# Substitutions in a minibinder against Pantoea pirin

The target was pirin from Pantoea.

Target sequence: MNIVRANPEQLFEYGPFTVRRQRPGEALSPLVSVDLMSLKLDARIPMQQHQDEEVFTYLWRGSMQHQDSNGERTQLSAKRVIVVNAGDGVQYEESVPLYEAELLQAVIRPSQPGGEAMTQVLERDQGIMTNGWTELAGPEESDAPLELRQDVYIYDTLLERNHTLDVPSMPGFVAYLTVLEGIIRIGEHRLGRGDAVSGLDSSIEIVGDRDASLVCFLVKPDNFA

Starting binder sequence: EEYDYDEVLEEIEEEFGIDISEYDLRLFFYEKDPDDPSDGYYVLPAFSKDDENKTEGFKYKKR

Computed backbone of the complex, before any changes:
């Protein structure tokens, strides 16, 4: 278990943009980066080319507009989660026209380069599950609603104060848990917004100290051991 | 509002005297006046590839 505290060297702030880049490390290799972002109303991420990457975009607060090069618009929110399987190439832009956004954006290396670009949207009328994990994304053979072209699973939960959960675990997978909002406790350690725990290869109990929004990645490392 | 990302990166290298290949860069755009996008800036958070705890940033005026 490796606790990674939020620190100033991860953080970029300018104008309407705040980005905290968590770097999960070589041990979690196909999970390239996890950005926690706060975007204000005049924030814009202009139309850009993406290739040979899986992009998971997840809001826990506010809204963000995703628009592809065909002009198709999707309003992202805590109820609408998106995966872009960029493959051979895709272009899109992101903007904050309505409400300031708080989001996680993860980049995952696909198992193979290329392939047809695909954009997938999960809409969940009930929103985030409290005190239980929802499988949001996973490999093609999984039952997850969003497909990733890599051995990675993604879960979310809202863990309420004084409730407990076990971190997701699976043989051969390593967990990366990030705290988006609120406070949790793992043993004697308290973790808040921007903190993460990596290198979990077995189930560990977590306790809510303040209602916490959490995202957990399960990653099979690139090397077969 | 179209941009040439490669041209922006070349200008950043020249202006700041850096090797951008040492960084992962994101490209953001910031407008002070939404009715006049020509008075805006490109904003580029730069995350070092070699020093995982090094983050820099560049601001470049839109042309």
């Amino acid at each position: 278990m490796n606790i990674v505290r939020a620190n100033p060297e991860q953080l970029f702030e300018y104008g309407p943009f705040t980005v905290r880049r968590q770097r999960p490390g070589e041990a979690l290799s196909p999970l390239v980066s996890v950005d926690l972002m706060s975007l204000k109303l005049d924030a814009r991420i202009p139309m850009q080319q993406h290739q040979d990457e899986e992009v998971f975009t997840y809001l826990w607060r506010g809204s963000m507009q995703h628009q592809d090069s065909n002009g198709e618009r999707t309003q992202l929110s805590a109820k609408r989660v998106i995966v872009v399987n960029a493959g051979d190439g895709v272009q899109y832009e992101e903007s904050v026209p309505l409400y300031e956004a708080e989001l996680l954006q993860a980049v995952i290396r696909p198992s193979q380069p290329g392939g047809e670009a695909m954009t997938q949207v999960l809409e969940r009328d009930q929103g985030i599950m409290t005190n239980g994990w929802t499988e949001l994304a996973g490999p093609e053979e999984s039952d997850a609603p969003l497909e990733l072209r890599q051995d990675v699973y993604i879960y979310d939960t809202l863990l309420e104060r004084n409730h407990t959960l076990d971190v997701p675990s699976m043989p051969g997978f390593v967990a990366y848990l990030t705290v988006l909002e609120g406070i949790i406790r793992i043993g004697e350690h308290r973790l808040g917004r921007g903190d993460a725990v990596s290198g979990l290869d077995s189930s560990i109990e977590i306790v809510g100290d303040r209602d916490a929004s959490l995202v957990c990645f399960l990653v099979k490392p690139d090397n077969f051991a | 509002e179209e941009y040439d990302y490669d041209e922006v990166l070349e200008e950043i290298e020249e202006e700041f005297g850096i090797d951008i290949s040492e960084y992962d860069l994101r490209l953001f755009f910031y407008e002070k006046d939404p009715d006049d996008p020509s008075d805006g800036y490109y904003v580029l958070p730069a995350f070092s590839k070699d020093d995982e705890n090094k983050t820099e940033g560049f601001k470049y005026k839109k042309r």

All structures and outcomes were predicted rather than measured, and real binding may differ.

## Round 1: F47->I

In the starting design, which served as the template, F47 on the second strand rested against target V19 and R21. Isoleucine here brought a large predicted loss of binding. No reliable complex emerged, suggesting that a smaller, branched side chain could not replace the ring.

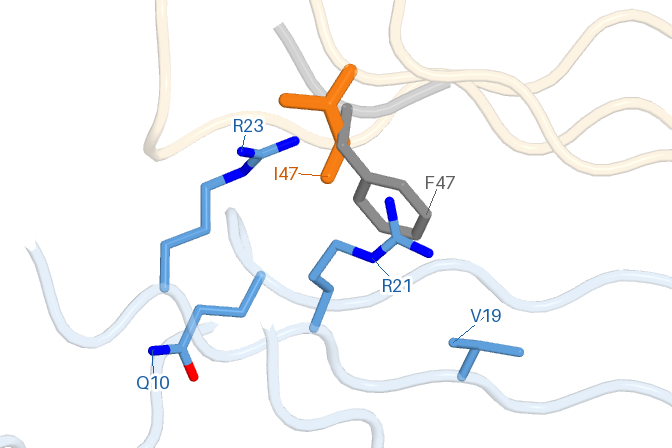
Binder F47->I, with the old side chain gray, the new one orange, and target Q10, V19, R21 and R23 blue. These views use one predicted model apiece and draw its polar contacts as dashes; the description keeps to bonds found in a majority of the models.

## Round 2: E52->K

Binder E52, in a loop, hydrogen-bonded through its backbone to target R23. Carrying E52->K, the binder formed a far weaker predicted interaction than the template did. Its placement became uncertain, possibly because a negative charge near the arginine had become positive.

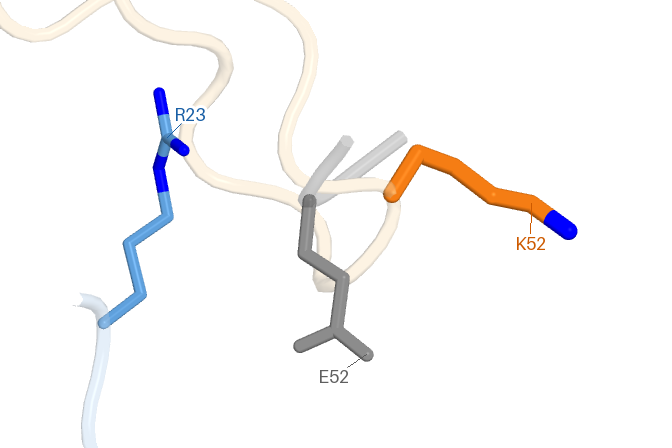
Binder E52->K beside target R23.

## Round 3: G57->M

G57, on the binder's third strand, only grazed target F12. In the G57->M variant, the modelled hold on the target was weaker. Methionine reached target F12 and Y14, but the binder shifted: its L27 changed partners, and its R26 lost target M37 and Q105. The added bulk probably cost more than it supplied.

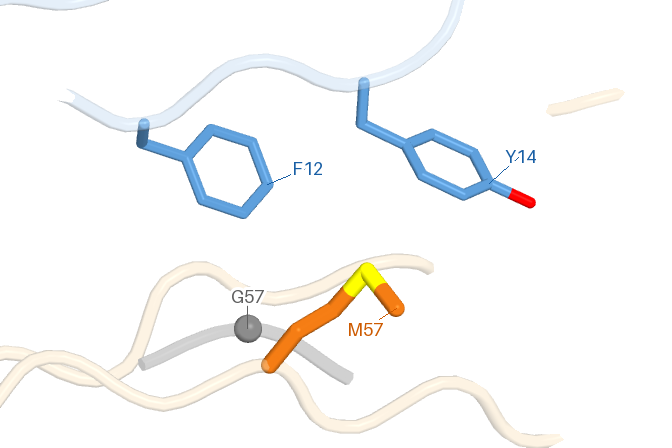
Binder G57->M with target F12 and Y14.

## Round 4: F47->Q

Glutamine replaced the binder ring lying against target V19 and R21. Relative to the template, F47->Q greatly weakened the predicted association. The binder could not be placed reliably, and a polar amide was presumably a poor partner for valine.

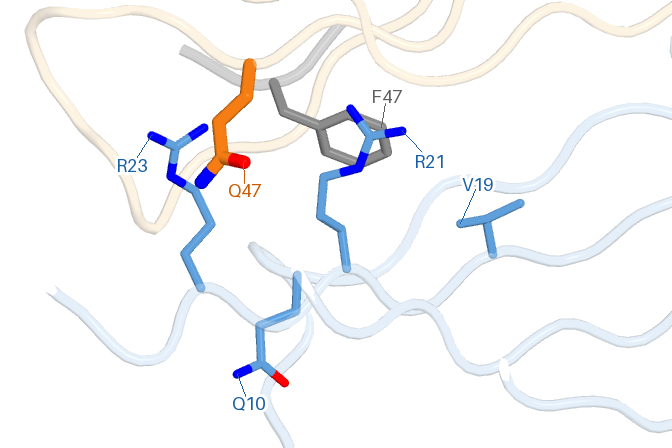
Binder F47->Q near target V19, R21 and R23.

## Round 5: Y30->R

Y30, on the binder's first strand, touched target P16 and D42. Adopting Y30->R was predicted to cause a large loss of binding. No dependable arrangement was found, so the ring's packing may have mattered more than any charge pairing with target D42.

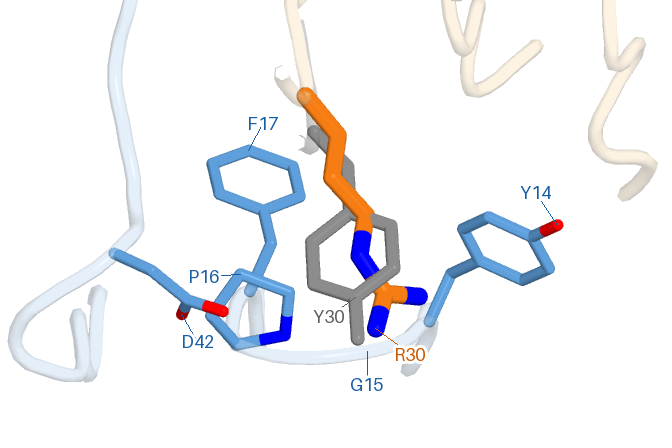
Binder Y30->R with target P16, F17 and D42.

## Round 6: F47->E

This substitution put an acid where binder F47 met target V19 and R21. With glutamate, the computed interaction was much weaker than the template's. The complex was poorly defined, and attraction to the arginine apparently could not offset the lost nonpolar surface.

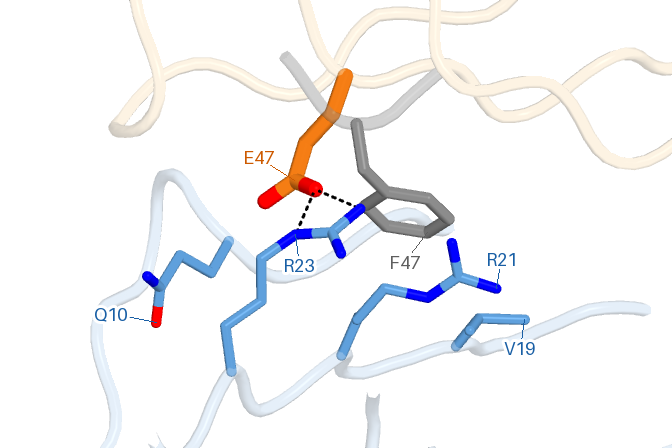
Binder F47->E near target V19, R21 and R23.

## Round 7: L27->H

L27, on the binder's first strand, lay against target P46 and Q48, and its backbone hydrogen-bonded to the latter. The L27->H variant had a weaker predicted hold. Its contacts were uncertain, although a polar ring may have fitted less well than leucine.

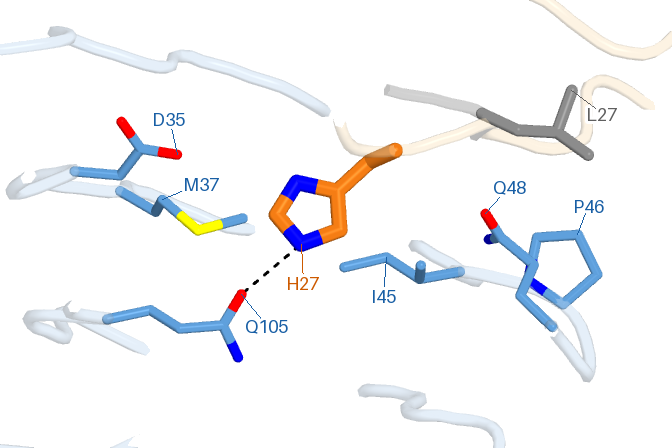
Binder L27->H with target I45, P46 and Q48.

## Round 8: F47->H

Histidine offered a smaller, more polar ring where binder F47 covered target V19 and R21. Compared with the template, it weakened the modelled association. No trustworthy placement resulted, suggesting that aromatic character alone was insufficient.

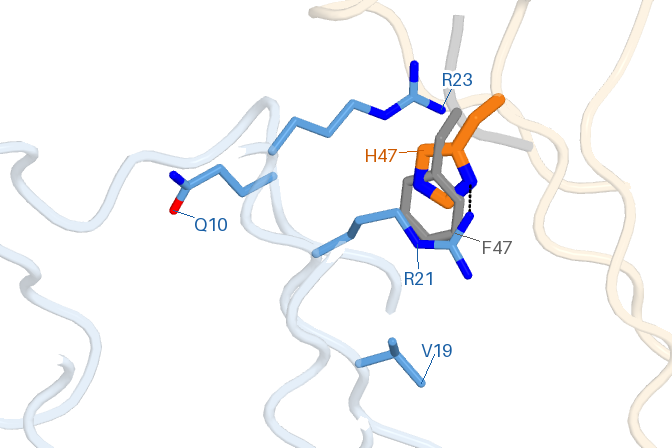
Binder F47->H near target V19, R21 and R23.

## Round 9: E52->N

Asparagine removed the charge of binder E52, whose backbone bonded to target R23. The expected result was a loss of binding. The binder's position was unresolved, but a milder penalty than with lysine was consistent with a preference for negative charge.

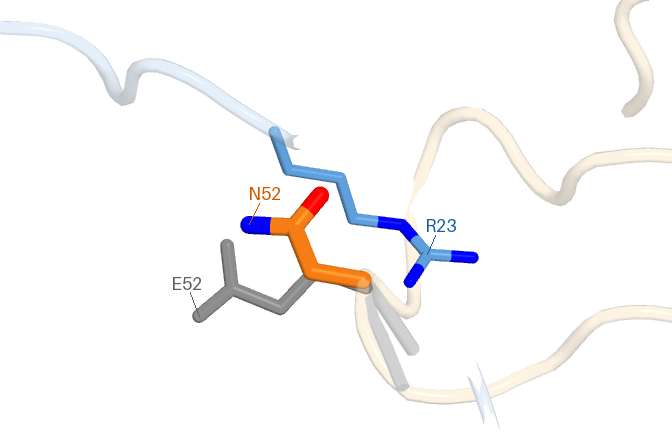
Binder E52->N beside target R23.

## Round 10: K59->Y

K59, on the binder's third strand, lay along target Y14 and hydrogen-bonded to it. Bearing K59->Y, the binder was predicted to interact more weakly than the template. The new geometry was uncertain; perhaps a rigid ring could not reproduce both contacts of the flexible lysine.

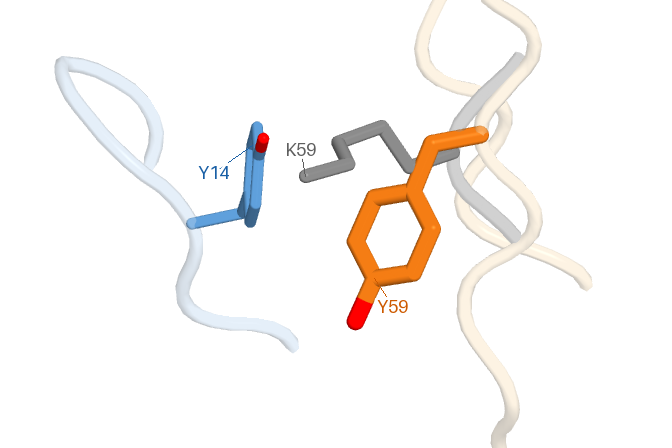
Binder K59->Y beside target Y14.

## Round 11: F47->R

Arginine took the place of binder F47 against target V19 and R21. This variant's computed hold was weaker, and the starting design remained the template. No convincing complex formed, plausibly because a positive group suited neither the valine nor the target's own arginine.

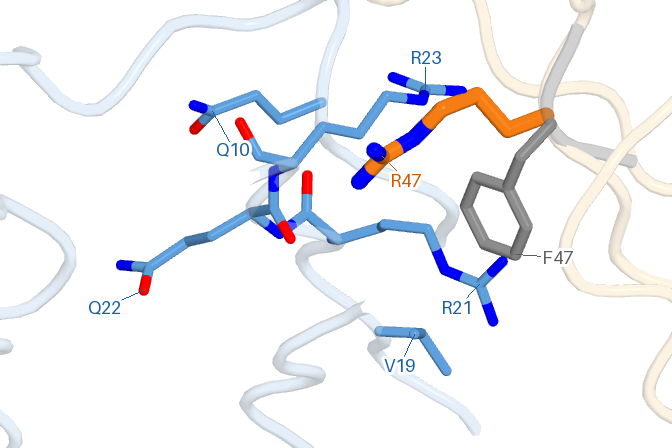
Binder F47->R, overlaid on the earlier design's pose, with target V19, R21 and R23.

## Round 12: T55->V

T55, on the binder's third strand, hydrogen-bonded to the backbone of target E9. Relative to the template, T55->V strengthened the predicted association and was carried forward.

Valine, which has a methyl in place of threonine's hydroxyl, settled against target F12, and this nonpolar contact probably suited the site better. Elsewhere, binder Y30 and Y41 gained contacts with target F17 and Y14, respectively, and binder E31 formed a salt bridge with target R44. Binder D24 and K54 lost their polar links to target R21 and R23.

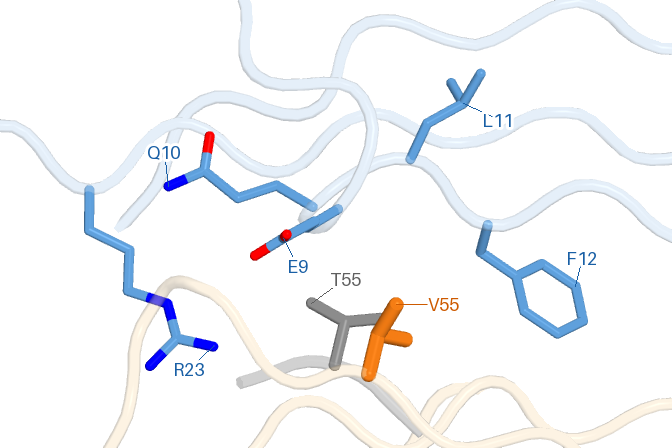
Binder T55->V with target E9, Q10 and F12.

## Round 13: F29->Y

F29, on the binder's first strand, touched target R44 and P46 and shared a backbone hydrogen bond with that arginine. Taking on F29->Y led to a predicted loss of binding. Tyrosine kept the bond and the proline contact but no longer lay against target R44, which also lost its salt bridge to binder E31. Those losses may have outweighed a restored bridge between binder D24 and target R21.

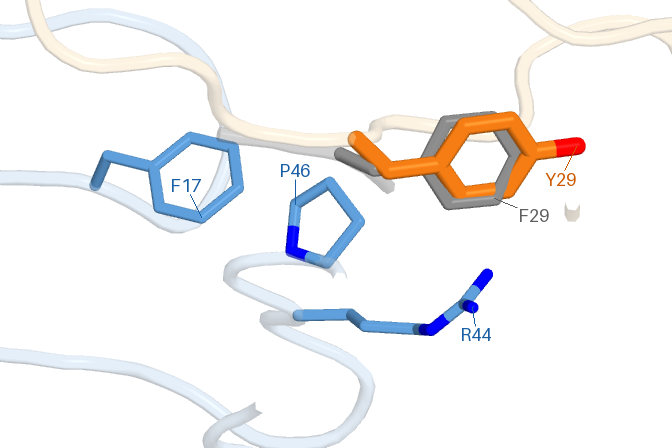
Binder F29->Y with target F17, R44 and P46.

## Round 14: D39->K

D39 sat in a binder loop without lasting target contact. Carrying D39->K, the binder had a far weaker modelled interaction than the template. Lysine found no steady partner either, while binder R26, Y30 and E31 each lost a contact and binder D24 and K59 gained polar ones. Local contacts did not explain the result.

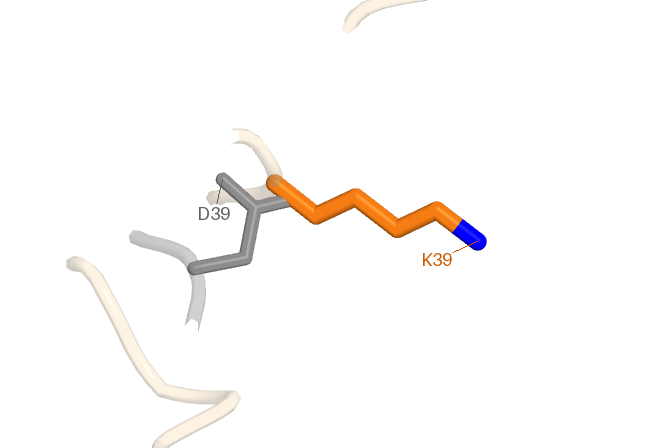
Binder D39->K, with no target residue close enough to be drawn.

## Round 15: R26->K

R26, on the binder's first strand, formed a salt bridge with target D35, a hydrogen bond with target Q105 and a contact with target M37, despite the like charge of target R21 nearby. In the R26->K variant, the predicted hold was much weaker. Lysine merely brushed target Q48. Arginine's reach and branched hydrogen-bonding group therefore seemed to matter beyond its charge.

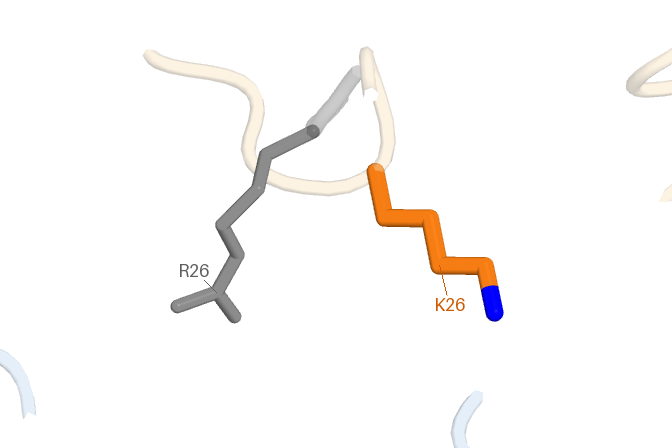
Binder R26->K, with the old binder overlaid on the new pose and no target residue near enough to show.

## Round 16: E52->P

In the current template, binder E52 made only glancing contact with target Q10 and R23. Proline sharply weakened the computed association. It skimmed the same residues, but binder Y30 lost target F17 and D42, and binder Y41 lost target Y14. Removing the charge or stiffening the loop may have been responsible.

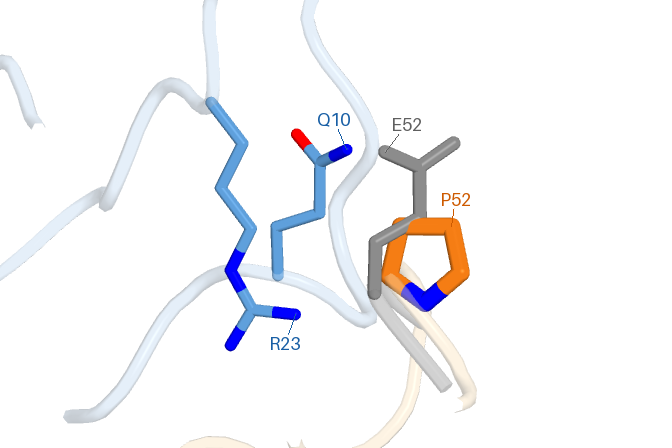
Binder E52->P with target Q10 and R23.

## Round 17: P45->V

P45, on the binder's second strand, rested on target F12. Adopting P45->V improved predicted binding, and the variant became the template. Valine touched both target F12 and V19. Binder F28 gained target L39 and binder K59 hydrogen-bonded to target Y14, although binder L27 lost its links to target Q48. Wider nonpolar coverage and valine's preference for strands were plausible causes.

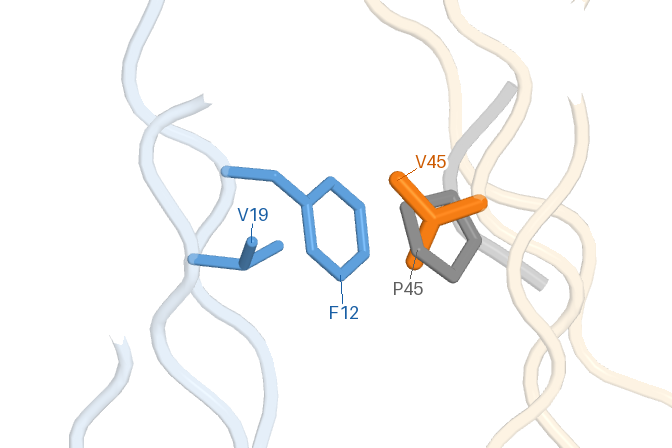
Binder P45->V with target F12 and V19.

## Round 18: F29->Y

In the template containing V45 and V55, binder F29 still touched target R44 and P46 and paired with the arginine's backbone. Carrying F29->Y, the binder formed a stronger predicted interaction than the template, and the substitution was kept. Tyrosine retained both links to target R44 and gave up target P46. The contrast with round 13 suggested that P45->V had changed how the ring was accommodated, though no new contact explained the gain.

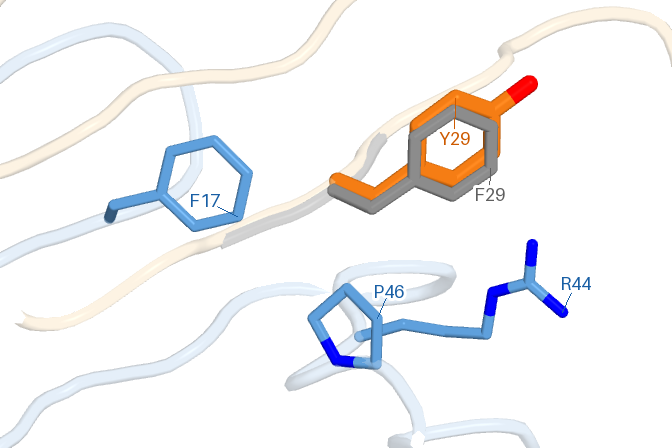
Binder F29->Y beside target F17, R44 and P46.

## The design with T55->V, P45->V and F29->Y

The best design combined these three substitutions. It was predicted to bind far better than the starting design, and its interface was modelled with confidence.

Final binder sequence: EEYDYDEVLEEIEEEFGIDISEYDLRLFYYEKDPDDPSDGYYVLVAFSKDDENKVEGFKYKKR

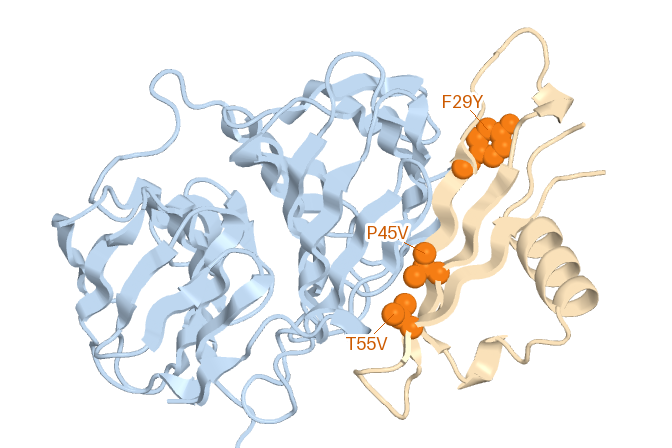
The final complex, with the target pale blue, the binder pale orange and the substituted side chains as orange spheres.

## What the target wanted from a binder

The predictions favored strands presenting nonpolar side chains to target F12, Y14, F17 and V19. Binder V43, V45 and V55 covered this patch with compact, branched groups, while binder F28 extended the contact to target M37, L39 and I45. Phenylalanine at binder position 47 outperformed every replacement tried.

Around this core, the predictions favored arginine at binder position 26, facing target D35 and Q105, along with binder L27, Y30 and K59. Binder position 29 paired with the backbone of target R44, and tyrosine was preferred there only once binder V45 was present.

The changes to avoid, on this computed evidence, were methionine's bulk at binder G57, loss of the acidic loop residues at binder positions 39 and 52, and even the conservative exchange of binder R26 for lysine.